Changing a nanobody against a DUF4890 domain-containing protein

The starting design was a 126-residue nanobody that sat against a mostly helical, positively charged face of its target, a DUF4890 domain-containing protein from Bacteroidota.

Target sequence: MKKLIILGAFILTAGLVSAQTQTKKVNQRQKNQTERITKGVKSGELTKKETKNLARQQRDIRRTKRAAKSDGKVTKKERAVIHSKQNAASRNIKRKKNNDRSRN

Starting nanobody: DVQLVESGGGLVQAGGSLRLSCAASGFTDDYFYMYWGRQAPGKGREWVSGIGGSSGKTAYASSVKGRFTISRDNAKNTLYLQMNNLKPEDTALYYCVKSLLPLDDDPDDFDDLDYWGQGTQVTVSS

Backbone model:
């Protein structure tokens, strides 16, 4: 499935491209954060409990993204909320991978 | 990298059976959830079955309940789908999926799950 269909070749769609660019960045960050968690599980840096915590946070972000997309358009305010949650998730992943606990 | 490779698809008569396999590579972990999905021609992806990581709990779409059985072998990192009493409407490309995320009773986010295989074709003739 093509993620982004833009009319750009003939019609300049600068405003619409900006909104969809933020949606693309959200999706890329989601993929990257899933990979960071996966690597932490694989390496043993993340405990089962920490992994559950991180996964629930990722689920909340996906639910927020789904709600924002439900009317066909993601506003700048909705995008900012999603990125704020992704920022918090990024810090949480970093903190839990770098603490003294391990999965064993 | 996580890789998922499905096999076991083919052509079968209605009423017949097939067993699908999915070899997962890259890592093993009992926390990740595994799913089977399918996509019939001209339709969206549809959740078929899932199995929880450590819990082992299984769930099935109403359309396949009682006919399909999901299982996994964590030592071999392999997911299975036993499909019995196959019907023409089961014809689809079947995908193996692995994710950190459990699905709720509402599978609206099924397409947004983390890791997907390329699929294996199942064709059921009348």
């Amino acid at each position: 499935m093509k993620k982004l269909i833009i009319l750009g070749a003939f019609i300049l769609t600068a405003g619409l491209v900006s909104a969809q660019t933020q949606t693309k960045k959200v999706n890329q960050r989601q993929k990257n954060q899933t990979e960071r968690i996966t690597k932490g599980v694989k390496s043993g840096e993340l405990t089962k409990k920490e992994t559950k915590n991180l996964a629930r946070q990722q689920r909340d972000i996906r639910r927020t993204k789904r709600a924002a997309k439900s009317d066909g358009k993601v506003t700048k305010k909705e995008r900012a909320v999603i990125h704020s949650k992704q920022n918090a998730a990024s810090r949480n992943i970093k903190r839990k991978k770098n603490n003294d606990r391990s999965r064993n | 990298d996580v890789q998922l490779v499905e096999s076991g698809g083919g052509l079968v008569q209605a009423g017949g059976s097939l067993r699908l396999s999915c070899a997962a590579s890259g890592f093993t972990d009992d926390y990740f959830y595994m799913y089977w999905g399918r996509q019939a021609p001209g339709k969206g992806r549809e959740w078929v079955s899932g199995i929880g990581g450590s819990s082992g709990k299984t769930a099935y779409a109403s359309s396949v309940k009682g006919r399909f059985t999901i299982s996994r072998d964590n030592a071999k990192n392999t997911l299975y789908l036993q499909m019995n009493n196959l019907k023409p409407e089961d014809t689809a490309l079947y995908y193996c999926v692995k994710s950190l995320l459990p699905l709720d009773d509402d599978p609206d986010d099924f397409d947004d799950l983390d890791y997907w295989g390329q699929g294996t074709q199942v064709t059921v003739s009348s």

Residues are numbered sequentially along each chain, not by an antibody scheme. The nanobody's CDR1 loop lay against target T38, K42, K48 and T51, while its aspartate-rich CDR3 loop reached across target Q30 to T38 and A55 to R66. All structures and binding effects described here were predicted by a model, and none was measured in a laboratory.

The first trial changed Y to T at position 115 in CDR3, and predicted affinity was far lower. The tyrosine had rested against target T34 and hydrogen bonded to E35 and T38. With threonine, the model found no reliable placement for the nanobody, perhaps because its hydroxyl sits on too short a side chain.

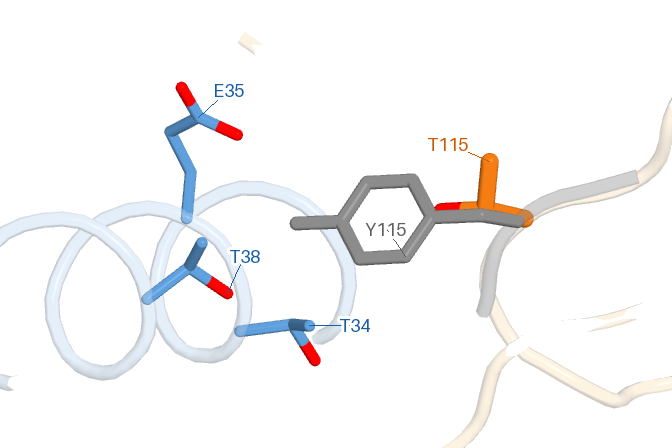
Y to T at position 115, with the old side chain gray, the new one orange and target T34, E35 and T38 blue. Dashes in these pictures mark polar contacts in a single prediction; the text goes by what most predictions agree on, which may be fewer bonds.

Next door, D to P at position 114 came out behind in the prediction. The aspartate had made a hydrogen bond to target T34 and a salt bridge to R62. Proline's side chain can do neither and also constrains the backbone, but the modelled complex was too uncertain to show what mattered.

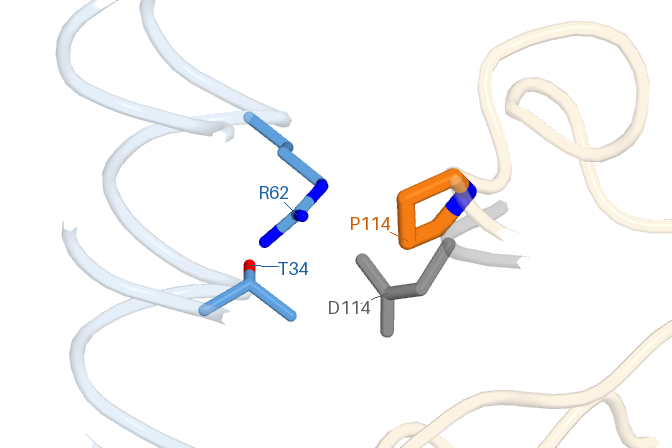
D to P at position 114, beside target T34 and R62.

Changing D to Y at position 109, also in CDR3, gave a far better predicted binder. A salt bridge to target R66 gave way to packing against R59, R62 and R63, and binder D112 lost its salt bridge to R62. Arginines offer flat ends and hydrocarbon stems as well as charge, so a ring lying among them plausibly outweighed those losses. This became the best design so far.

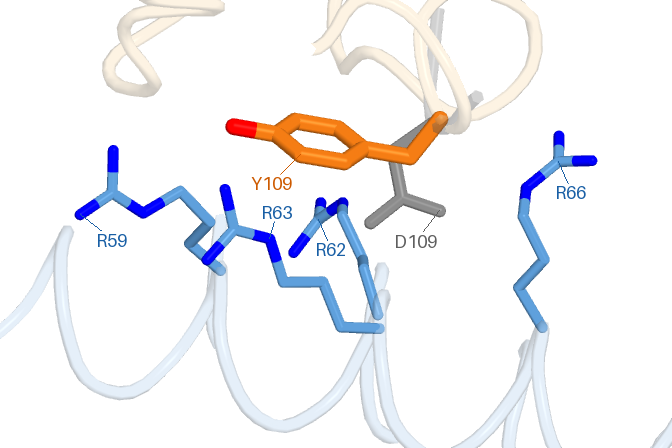
D to Y at position 109, among target R59, R62, R63 and R66.

With Y109 carried forward, L to G at position 100 in CDR3 fell far behind in the prediction. Leucine had touched target I37, and the glycine variant could not be placed with confidence. Losing that hydrophobic contact, or loosening the loop, may have been responsible.

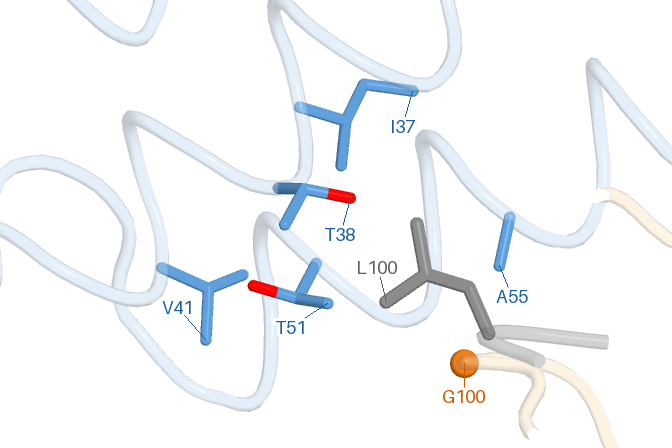
L to G at position 100, near target I37, T38, V41, T51 and A55.

After D to N at position 112 in CDR3, predicted affinity was much lower. The aspartate had hydrogen bonded to target Q30, met R62 through packing and a backbone hydrogen bond, and formed a salt bridge with K65. Asparagine is similar in shape but neutral, which suggests the charge mattered, though the variant's own contacts were uncertain.

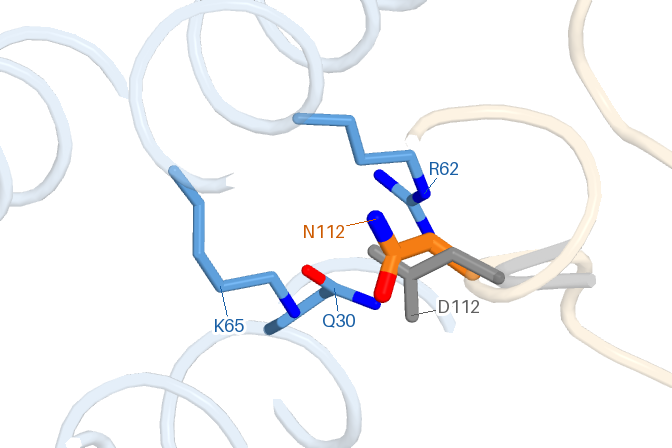
D to N at position 112, with target Q30, R62 and K65.

The change from D to Y at position 108 in CDR3 came out about level in the prediction. Tyrosine kept the packing and backbone hydrogen bond with target R66, and added contact with R63 and a hydrogen bond to the backbone of A67. The contacts do not explain why these additions brought no clear gain. D108 stayed.

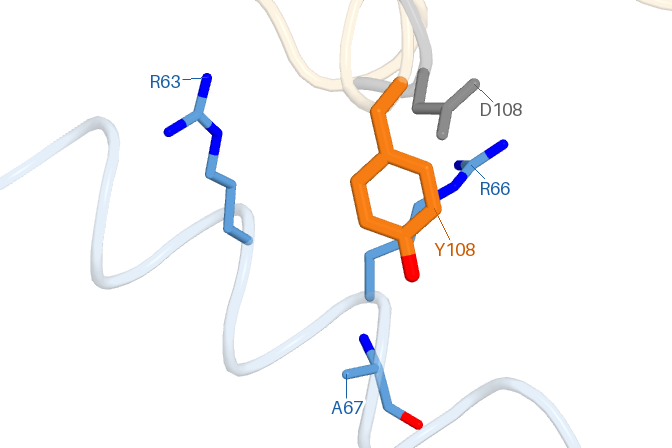
D to Y at position 108, alongside target R63, R66 and A67.

Elsewhere in CDR3, L to Q at position 101 made a far poorer predicted binder. Leucine had nestled against target A55, R59 and R62, whereas the variant had no dependable fit. A polar amide may be ill suited to the surface offered by an alanine and arginine stems.

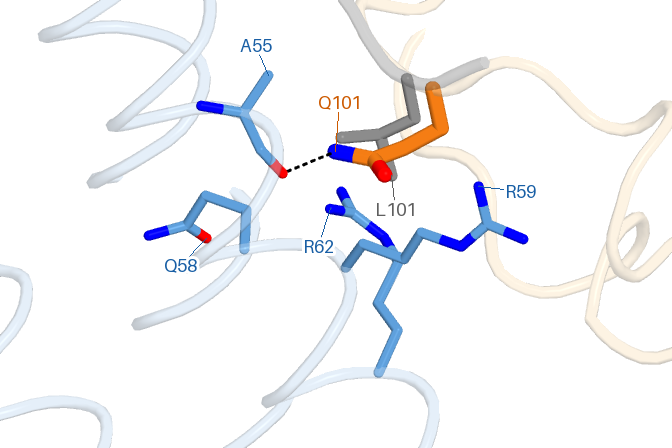
L to Q at position 101, near target A55, Q58, R59 and R62.

The next trial, L to F at position 101, also came out far behind in the prediction. Phenylalanine is hydrophobic like leucine, yet the model could not settle on a complex. The site by target A55, R59 and R62 seemed sensitive to size or shape as well.

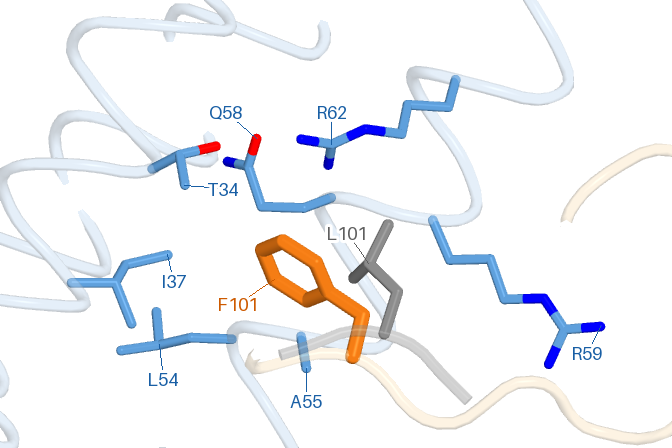
L to F at position 101, with target residues including A55, Q58, R59 and R62.

Predicted affinity was sharply lower with D to A at position 114. Alanine cannot supply the hydrogen bond to target T34 or the salt bridge to R62, and the nanobody's placement became doubtful. Since alanine lacks proline's constraint, the missing polar contacts looked like a cause common to both trials.

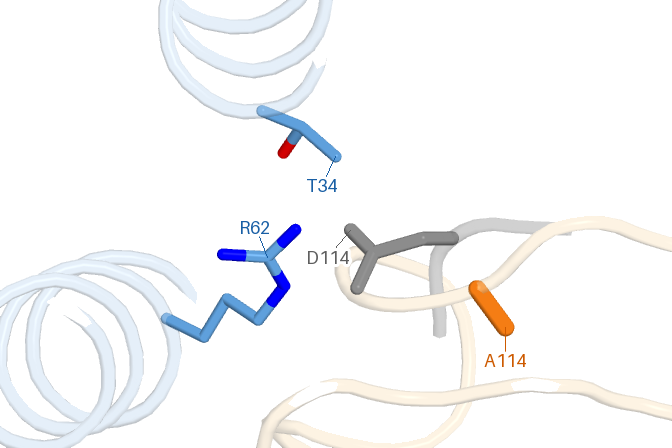
D to A at position 114, next to target T34 and R62.

Going from Y to S at position 115 produced a much poorer predicted binder. In the best design so far, tyrosine lay against target T34 and hydrogen bonded to T38. Serine, like threonine, left the binding geometry unresolved, again suggesting that a hydroxyl needs the ring's reach and surface here.

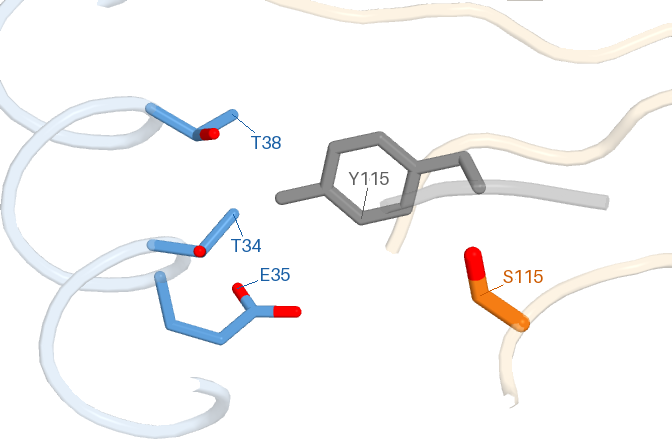
Y to S at position 115, with target T34, E35 and T38.

A trial of D to Q at position 114 landed far behind in the prediction. Glutamine touched target T34 and E35 but made neither the hydrogen bond to T34 nor the salt bridge to R62. The nanobody shifted, and its Y115 lost its packing against T34. The short, charged aspartate probably helped hold this end of the loop in place.

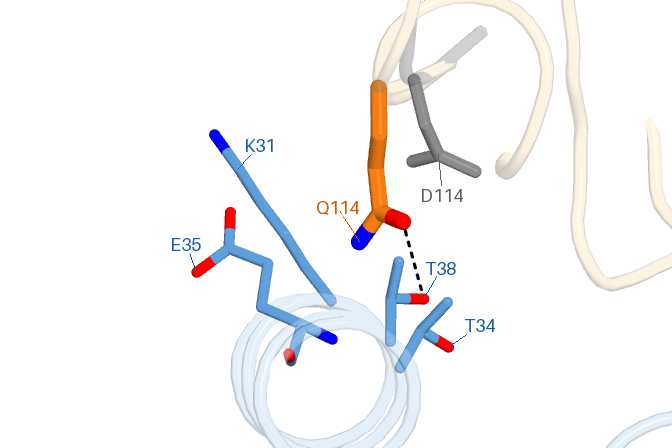
D to Q at position 114, near target K31, T34, E35 and T38.

With L to F at position 100, predicted affinity was higher. Where leucine had reached only target I37, phenylalanine contacted T34, I37, A55 and Q58. The larger ring appeared to fill space between the two helical stretches. F100 joined Y109 in the best design so far.

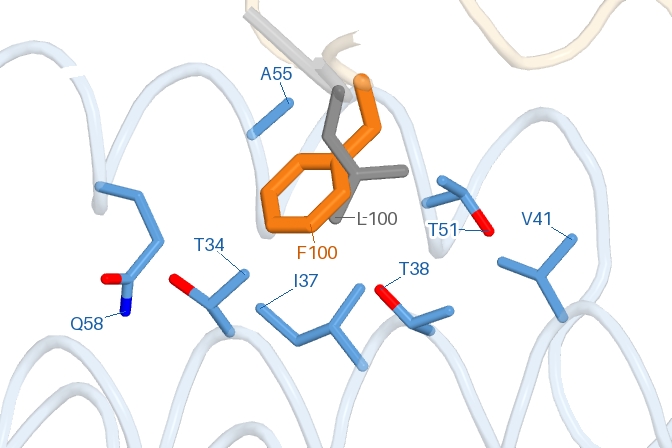
L to F at position 100, amid target residues including T34, I37, A55 and Q58.

In CDR1, Y to F at position 31 left predicted affinity essentially unchanged. The ring still lay against target V41, T47 and K48, but lost its contact with T51 and its hydrogen bond to the K48 backbone. Binder D108 meanwhile gained a salt bridge to target R63. The hydroxyl may have contributed little, or its loss may have been offset. Y31 was retained.

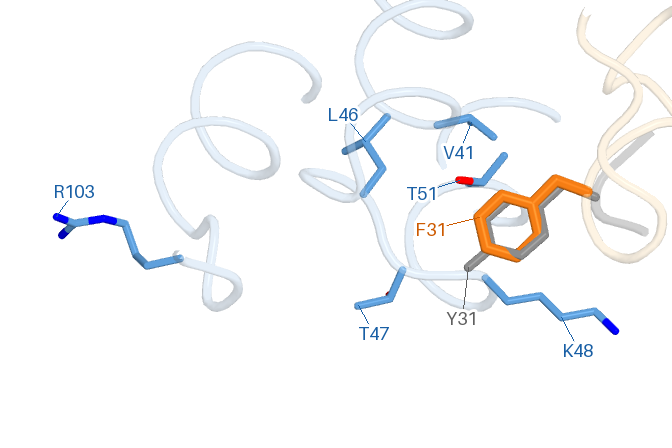
Y to F at position 31, with target residues including V41, T47, K48 and T51.

Changing Y to D at position 109, which restored the starting residue with F100 now present, gave a poorer predicted binder. Aspartate formed salt bridges with target R59 and R66 in place of the ring's packing against R59, R62 and R63. Binder D29 gained contact with target V41, and binder P102 a backbone hydrogen bond to R59. However, binder Y31 parted from target V41 and T47, and binder D104 lost its salt bridge to R63. The ring again seemed more useful than another charge, and Y109 stayed.

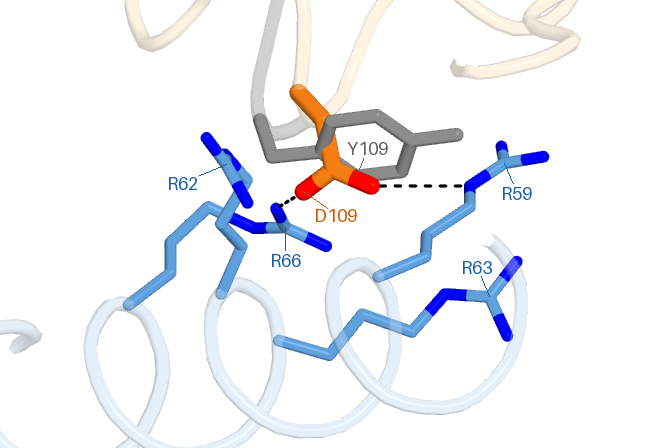
Y to D at position 109, among target R59, R62, R63 and R66.

The prediction put L to Y at position 101 far behind. Leucine, by now resting on target R59 and R62, was replaced by a bulkier ring, and no trustworthy arrangement emerged. As with phenylalanine, poor shape matching was a plausible cause.

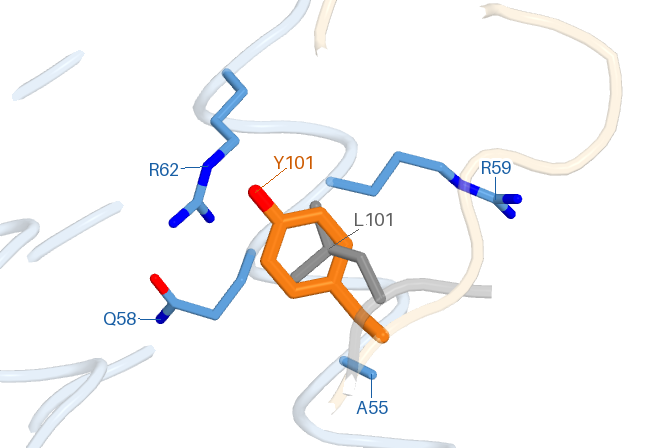
L to Y at position 101, beside target A55, Q58, R59 and R62.

For L to H at position 101, predicted affinity was far lower. Histidine is flatter and more polar than the leucine that had met target R59 and R62, and the model was unsure where the variant belonged. Taken together, the changes here suggested a need for a compact, branched, nonpolar side chain.

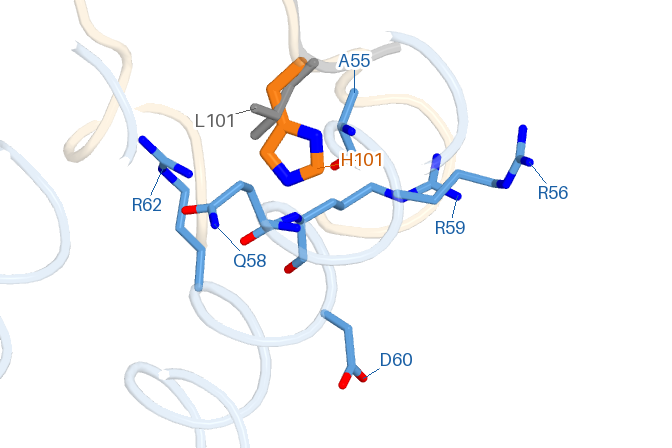
L to H at position 101, with target residues including A55, Q58, R59 and R62.

The best design overall carried D to Y at position 109 and L to F at position 100. It was a far better predicted binder than the start, although confidence in its modelled interface was only moderate.

Final nanobody: DVQLVESGGGLVQAGGSLRLSCAASGFTDDYFYMYWGRQAPGKGREWVSGIGGSSGKTAYASSVKGRFTISRDNAKNTLYLQMNNLKPEDTALYYCVKSFLPLDDDPDYFDDLDYWGQGTQVTVSS

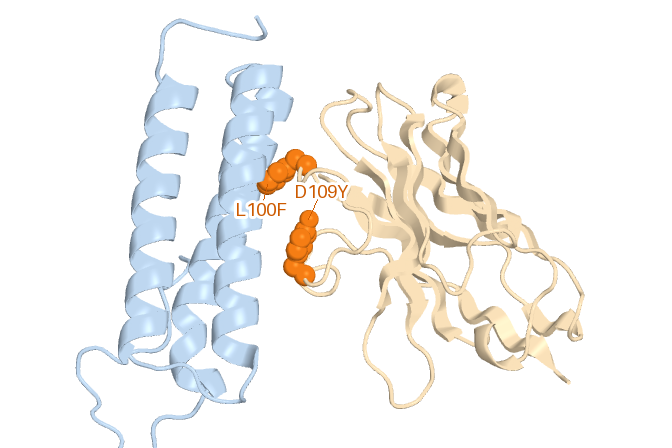
The whole final complex, with the target pale blue, the nanobody pale orange and its changed side chains, F100 and Y109, as orange spheres.

Against this target, the predictions favored a CDR3 that combined well-fitted packing with specifically placed negative charges. The preferred packing residues were F100 between target T34, I37, A55 and Q58, L101 against R59 and R62, Y109 across R59, R62 and R63, and Y115 at T34 and T38. The preferred charges were D112, paired with target K65, and D114, paired with R62, each also making hydrogen bonds. Binder positions 31 and 108 each tolerated the one alternative tried.

The predictions argued against removing the side chain at 100, putting a ring or an amide at 101, giving up the aspartate at 112 or 114, and shrinking the tyrosine at 115. Even on so positive a surface, an acid was not always the preferred partner: at position 109, the model favored a tyrosine ring lying against the arginines.